# Fitting a helical minibinder to a YubB domain

A tryptophan, followed directly by two tyrosines, sits on a loop in an aromatic-rich patch of our target, the YubB ferredoxin-like domain-containing protein from Chryseobacterium. The binder is an 88-residue miniprotein. All structures and outcomes here are computed predictions, not measurements.

Target sequence: MSTFSKAYVRLTNLNEILDEIKKYYIIGKNETMNEPKSWYYSENGNETMILSNNYNKSWCEIELEFNFSTYLYDEFLRRLSEKFETVILLGYYQSTIGNGRIARFCKGRLELSIAQYYSSYDGFEKIYLTDNFGVSYPIKKEFNIPRLGEDFNAIDYELINKFFKNNDLFSDNFKSYEDWSYLHLEKINE

Starting binder: SLEGEVTKIMAFRLIRFIKENGMDQYDDFVKRMEEVIKNGGDINKLIEVLEELLEKANKAPDSPAIIKLRKRIRDALEDLRKLRRKSQ

The predicted pose of the binder on its target:
Amino acid sequence: MSTFSKAYVRLTNLNEILDEIKKYYIIGKNETMNEPKSWYYSENGNETMILSNNYNKSWCEIELEFNFSTYLYDEFLRRLSEKFETVILLGYYQSTIGNGRIARFCKGRLELSIAQYYSSYDGFEKIYLTDNFGVSYPIKKEFNIPRLGEDFNAIDYELINKFFKNNDLFSDNFKSYEDWSYLHLEKINE
Amino acid sequence: SLEGEVTKIMAFRLIRFIKENGMDQYDDFVKRMEEVIKNGGDINKLIEVLEELLEKANKAPDSPAIIKLRKRIRDALEDLRKLRRKSQ
């Protein structure tokens, strides 16, 4: 429960996603598991991704390696949504520092981004709204999204799950004991 | 550095939680975490402090606050260890 970092691609064919990833990563390990092993991400200090295609709702899951910058993968996700002419939903929450984001990409465009970020000024804690882009009326109304730079700490697992449900991505029909494809994709860090 | 800033944030949030819940028995650990913040967020030092704090919290009688504290420390250790790996 420390960090949630997942993108969901509305696409049924995991191999198409993998072919696009190969433009940026070398496949180091390919395992099939009945449970994800997210705590083994960076055995060699390289970035990893965990791919899964066992959702009933025609969504592929990409578990993105932990990063304190929620925007690191945006160009990749934007291009992926363009290439497959589809929707990608991003959920990110790190409970240890309070950073959180939801985003929706569609056909190469960022359609929604709501983010909160921790800032420390002289040791005082502040979590504030850092991004409020796009139109997503149910979420923005339900959680009373304020103006940029105002205090805002509503993004957590519950808000992310509500965002996913609003887009028909909810695991009620998901079989959690289906095999996961654990693809340890390695990119040489700078 | 990003590593130092994140380390300080985690220390600050844990200090605040301890103080808000009146856990005076951990004042020595609070002081050590305040020193980590003052000295720029030494990730190895915070991990050391938190490992010791978790050991002590695990021996404490259960209460809602202590159960939450244990979880917050474990979550922080998990993230700090990941952050340290990425920084290498």

Each step makes substitutions in the baseline, meaning the best binder so far. The first baseline is the starting design, which cannot be placed on the target with confidence.

## 1. I9T+F12L+D75N+D79S

The binder's Ile9 and Phe12 on helix 1 shrink, while Asp75 and Asp79 on helix 4 lose their charge. None has an assignable partner. With these substitutions, predicted affinity slips. The variant's placement is also uncertain, so contacts offer no explanation, and the baseline stays.

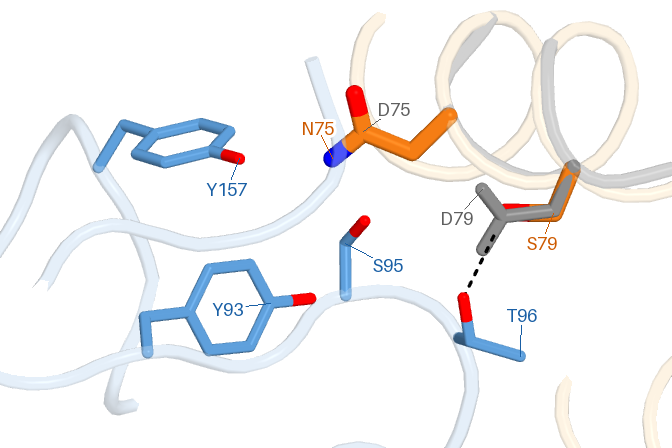
D79S and D75N near target Tyr93, Ser95 and Thr96, with the old binder laid onto the new pose, old side chains gray, new ones orange and target residues blue. Here and below, any dashes link polar atoms that lie close in one sampled model; the text follows the consensus of the predictions, so the two can differ.

## 2. I9Y

Ile9, whose partners are undefined, becomes a larger, aromatic tyrosine. Relative to the baseline, modelled binding deteriorates. No dependable complex emerges to show why, and the tyrosine is discarded.

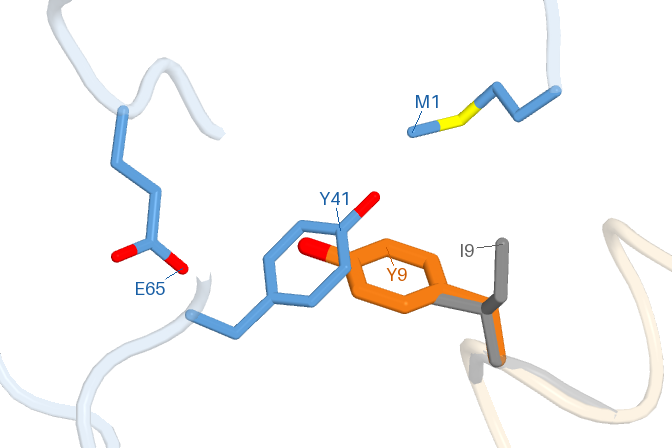
I9Y near target Met1, Tyr41 and Glu65, with the old binder laid onto the new pose.

## 3. R13H+R16N+A76L+E78Y

Helix 1 gives up Arg13 and Arg16, while Ala76 and Glu78 on helix 4 become bulkier and more hydrophobic. There are no reliable earlier contacts to compare. The prediction is a probable impairment. This variant also finds no settled position, and the set is dropped without implicating any one member.

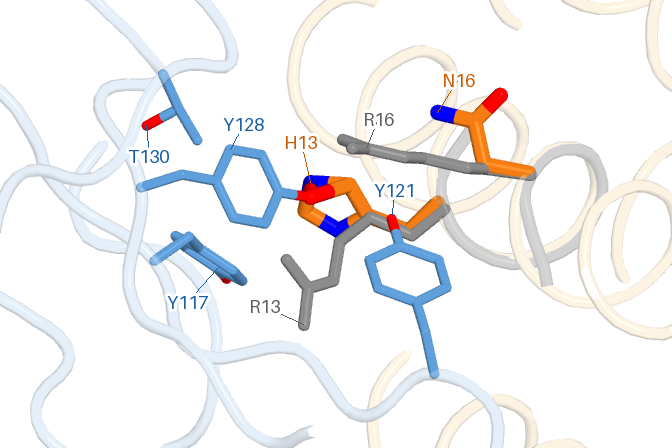
R13H and R16N near target Tyr117, Tyr121 and Tyr128, with the old binder laid onto the new pose.

## 4. R16W+D79E

Arg16 on helix 1 becomes tryptophan, and Asp79 on helix 4 lengthens while keeping its charge. Neither has an established partner. Where both substitutions are made, computed affinity falls. The geometry remains too uncertain to interpret, and neither is kept.

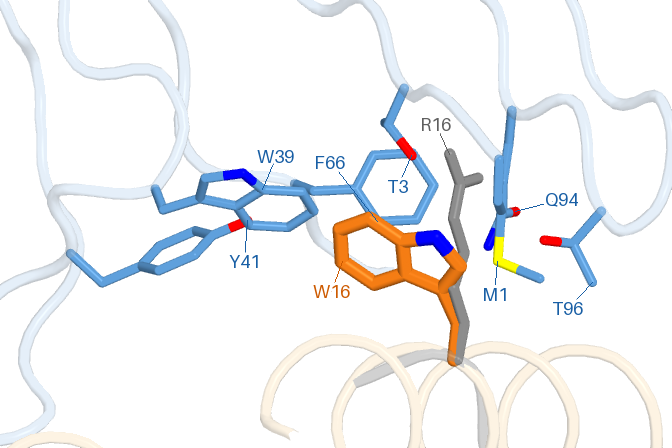
R16W near target Trp39, Tyr41 and Phe66, with the old binder laid onto the new pose.

## 5. I9V+R13N

On helix 1, still without defined contacts, Ile9 loses a carbon and Arg13 becomes a short, neutral amide. Against the baseline, expected binding weakens. No trustworthy interface accounts for this, and the starting design stands.

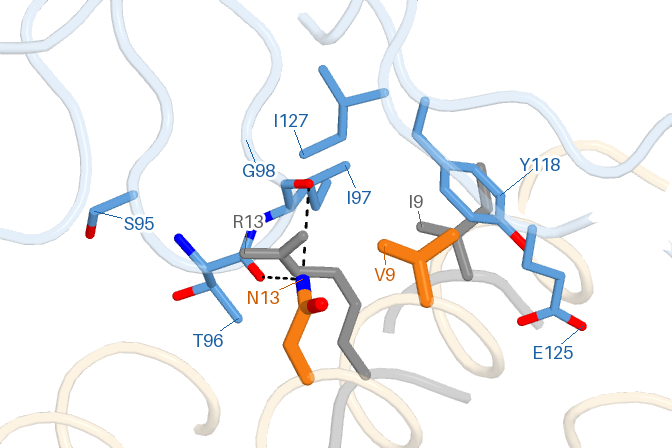
R13N and I9V near target Ser95, Thr96, Ile97 and Tyr118.

## 6. L2Q+I9V

The same valine is now paired with a polar glutamine in place of Leu2, at the start of helix 1. Neither old residue has known partners. The model indicates a probable improvement.

The binder now docks in a definite way: its Gln2 rests against target Phe68, and its Val9 against target Ile97 and Tyr118. A compact valine plausibly suits that hydrophobic spot, and its benefit in step 5 may have been masked by the loss of Arg13. Neither substitution is tested alone, however, so they enter the baseline with shared credit.

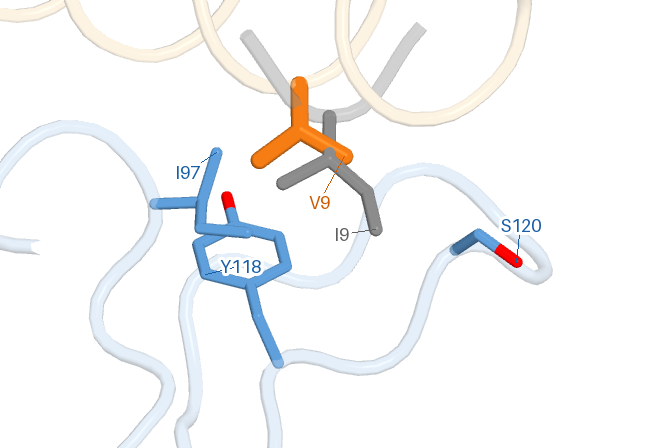
I9V beside target Ile97, Tyr118 and Ser120.

## 7. E5A+F12K+D75Y+K82R

On helix 1, Glu5 grazes target Ser120 and Phe12 lies against target Glu125. On helix 4, Asp75 meets target Ser2 and Lys82 brushes target Trp39 and Tyr41. With all four replaced, predicted affinity declines.

The defined docking is lost. The set removes two acids and adds a base, which might upset the charge balance, but the individual effects cannot be separated. The step 6 baseline remains.

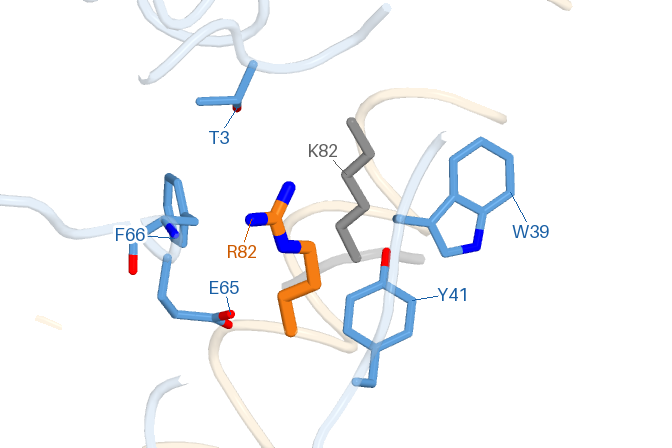
K82R near target Trp39, Tyr41 and Glu65.

## 8. K82Y

Lys82, only lightly touching target Trp39 and Tyr41, becomes tyrosine. Relative to the baseline, modelled binding improves.

Tyr82 both packs against target Glu65 and hydrogen-bonds to it. A rigid ring tipped with a hydroxyl probably fills this spot better than a flexible lysine does. Elsewhere, binder Glu5 settles against target Ser120, and binder Arg13 and Lys86 gain hydrogen bonds to the target backbone at Ser95 and Gly45, respectively. Binder Asp79 loses its bond to target Thr3. K82Y is carried forward.

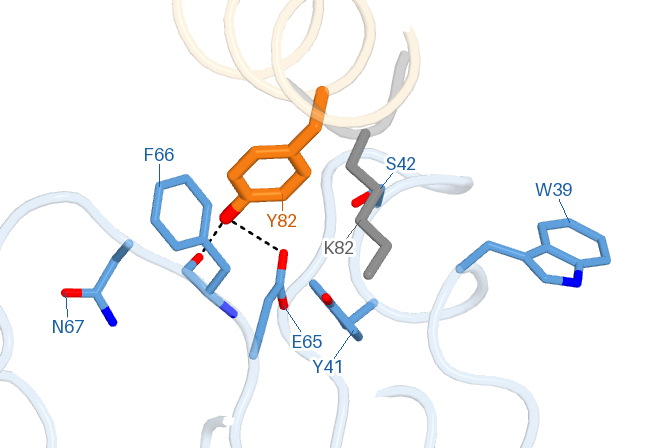
K82Y among target Trp39, Tyr41, Glu65 and Phe66.

## 9. F12L+D28E+D79H+L83M

Phe12 lies against target Phe124 and Glu125, while Asp28 on helix 2 makes no lasting target contact. On helix 4, Asp79 hydrogen-bonds to target Ser2, Gln94 and Thr96, and Leu83 leans on target Phe68. The computed verdict is a probable gain.

Leu12 and Met83 keep their predecessors' partners, and Glu28 stays out of the interface. His79 packs against target Gln94 and retains the bond to Thr96. Ring packing may compensate for the lost hydrogen bonds, or flexible methionine may fit target Phe68 better, but neither idea is isolated. All four join the baseline, although binder Glu5 and Met10 lose their packing against target Ser120 and Ile97, respectively.

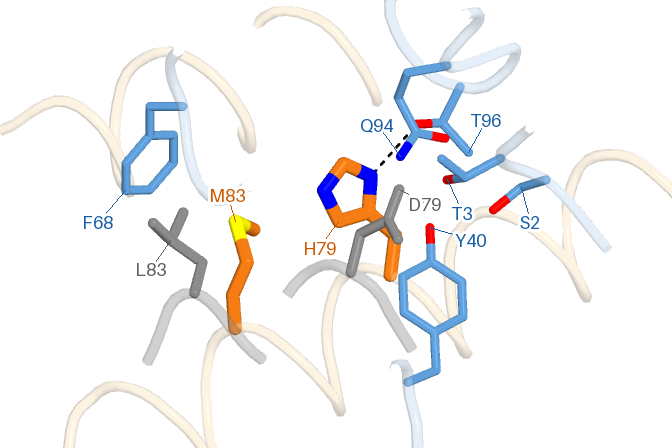
D79H and L83M near target Phe68, Gln94 and Thr96.

## 10. E5N

Glu5 on helix 1, which skims target Tyr118 and Ser120, becomes a shorter, neutral asparagine. Where this substitution is made, predicted affinity drops steeply.

The binder no longer has a reliable placement, which such light contacts do not explain. The charge may matter, since alanine here also belongs to a losing set, and asparagine is a poor helix former besides. Glu5 stays.

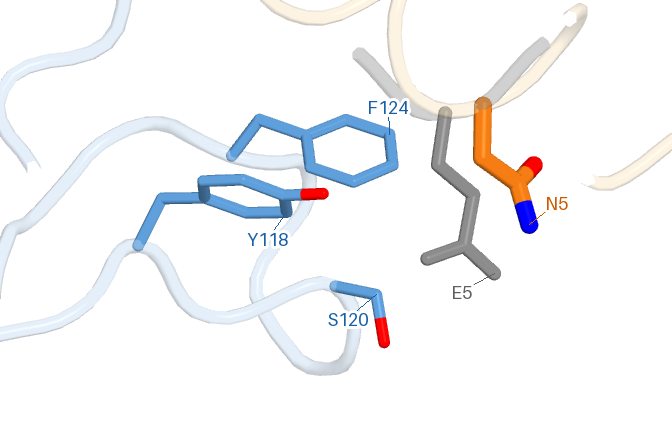
E5N near target Tyr118, Ser120 and Phe124, with the variant laid onto the earlier pose.

## 11. L12E

Leu12 on helix 1, resting against target Phe124 and Glu125, becomes glutamate. Compared with the baseline, expected binding deteriorates sharply.

The docking becomes uncertain. A likely reason is that the substitution removes hydrophobic surface while putting a negative charge near target Glu125. The baseline keeps leucine.

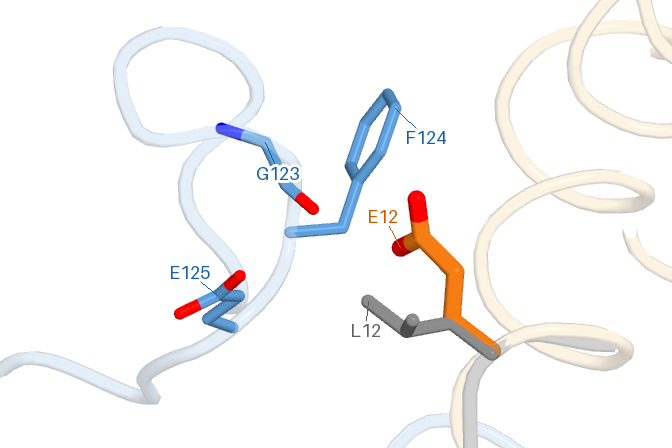
L12E near target Gly123, Phe124 and Glu125, with the variant laid onto the earlier pose.

## 12. A76S

Ala76 on helix 4, just within reach of target Thr96, gains a hydroxyl. The prediction is a probable improvement.

Ser76 makes the same faint contact, so the interface does not explain the gain. A small polar group may suit the neighbouring threonine, but no new hydrogen bond appears. Serine enters the baseline.

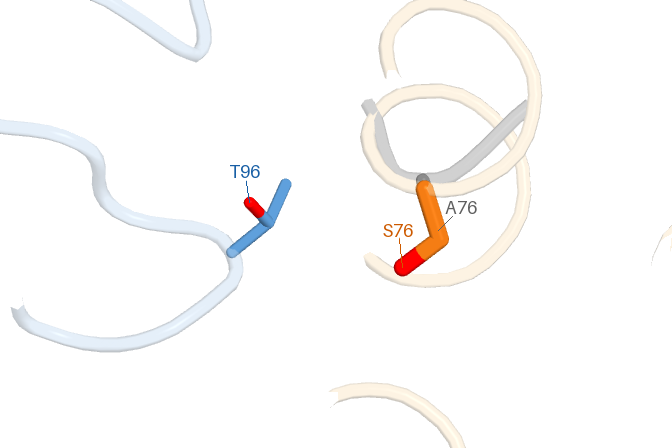
A76S beside target Thr96.

## 13. R16Y

Arg16 on helix 1, in glancing contact with target Glu125, becomes tyrosine. With this substitution, computed affinity plunges.

No dependable arrangement survives. Opposite charges attract without close packing, so the arginine may help orient the helix toward target Glu125. The losing sets with asparagine or tryptophan here are consistent with that reading, though they cannot prove it. Arg16 is retained.

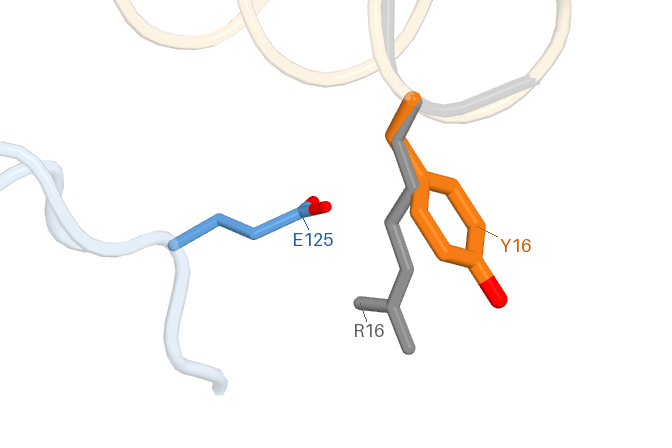
R16Y near target Glu125, with the variant laid onto the earlier pose.

## 14. R13L

Arg13 on helix 1 hydrogen-bonds to the backbone of target Ser95 and Thr96 and lies along Ile97. With leucine in its place, modelled binding is far weaker than the baseline's.

The complex loses its definition. Leucine offers hydrophobic surface, but its side chain cannot donate hydrogen bonds, so those backbone links probably matter. Histidine and asparagine, seen only in losing sets, may be too short to replace them. Arginine stays.

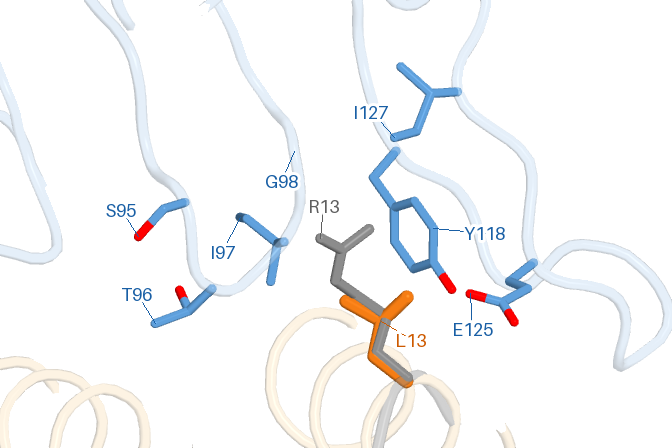
R13L near target Ser95, Thr96 and Ile97, with the variant laid onto the earlier pose.

## 15. L12I

Leu12, which in the current baseline only brushes target Tyr118, Gly123 and Glu125, becomes its isomer isoleucine. The model points to a probable impairment, and a large one.

The placement again turns uncertain, and the old contacts do not say why. Isoleucine branches next to the backbone, unlike leucine or phenylalanine, so it may fit this helical position poorly despite being hydrophobic. It is not kept.

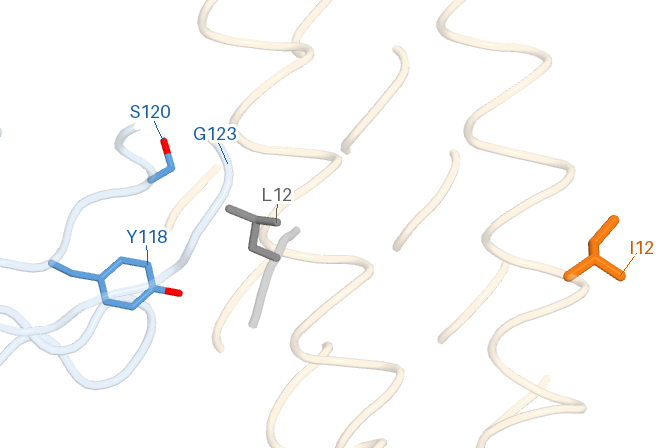
L12I near target Tyr118, Ser120 and Gly123, with the variant laid onto the earlier pose.

## The resulting design

The best design is the baseline from step 12, carrying L2Q+I9V+F12L+D28E+A76S+D79H+K82Y+L83M. It is predicted to bind far better than the start, with a confidently modelled interface.

Final binder: SQEGEVTKVMALRLIRFIKENGMDQYDEFVKRMEEVIKNGGDINKLIEVLEELLEKANKAPDSPAIIKLRKRIRDSLEHLRYMRRKSQ

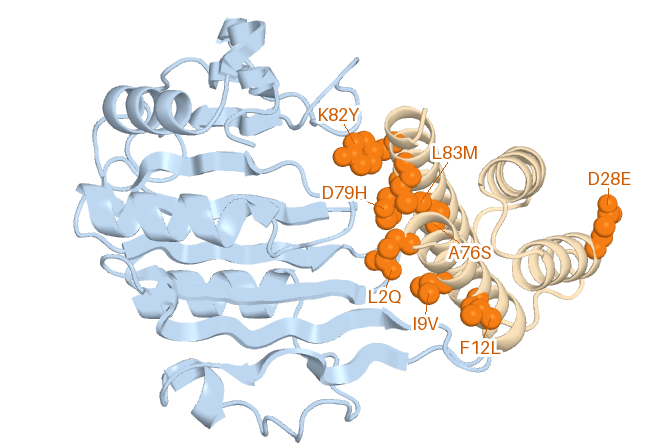
The whole final complex, with the target pale blue, the binder pale orange and side chains that differ from the start as orange spheres.

## What this target wants

The predictions favor a binder that engages through helices 1 and 4. Helix 1 supplies modestly sized packing groups: Gln2 and Val6 against target Phe68, Val6 and Val9 against target Ile97, Val9 against target Tyr118, and Met10 against target Thr96. Position 13 favors a long hydrogen-bond donor, arginine, which reaches the target backbone at Ser95 and Thr96.

On helix 4, the favored side chains combine packing with polar bonds. Tyr82, supported by a single substitution, lies against target Trp39 and Tyr40 and bonds to Glu65. Glu78 bonds to target Tyr41 and His79 to target Thr96, while Met83 covers target Phe68 and Asp75 meets target Ser2. Arg85 bonds to the target backbone at Tyr40 and Ser42, and Lys86 does so at Asn46 while forming a salt bridge with target Glu65. Serine is preferred to alanine at binder position 76.

The predictions argue against leucine at binder position 13, glutamate or isoleucine at 12, asparagine at 5, tyrosine at 16 and, at least in the starting design, tyrosine at 9. Binder Glu5, Leu12 and Arg16 hardly touch the target, yet each single substitution tried there is very costly in the model, so a light contact should not be taken as freedom to change a residue.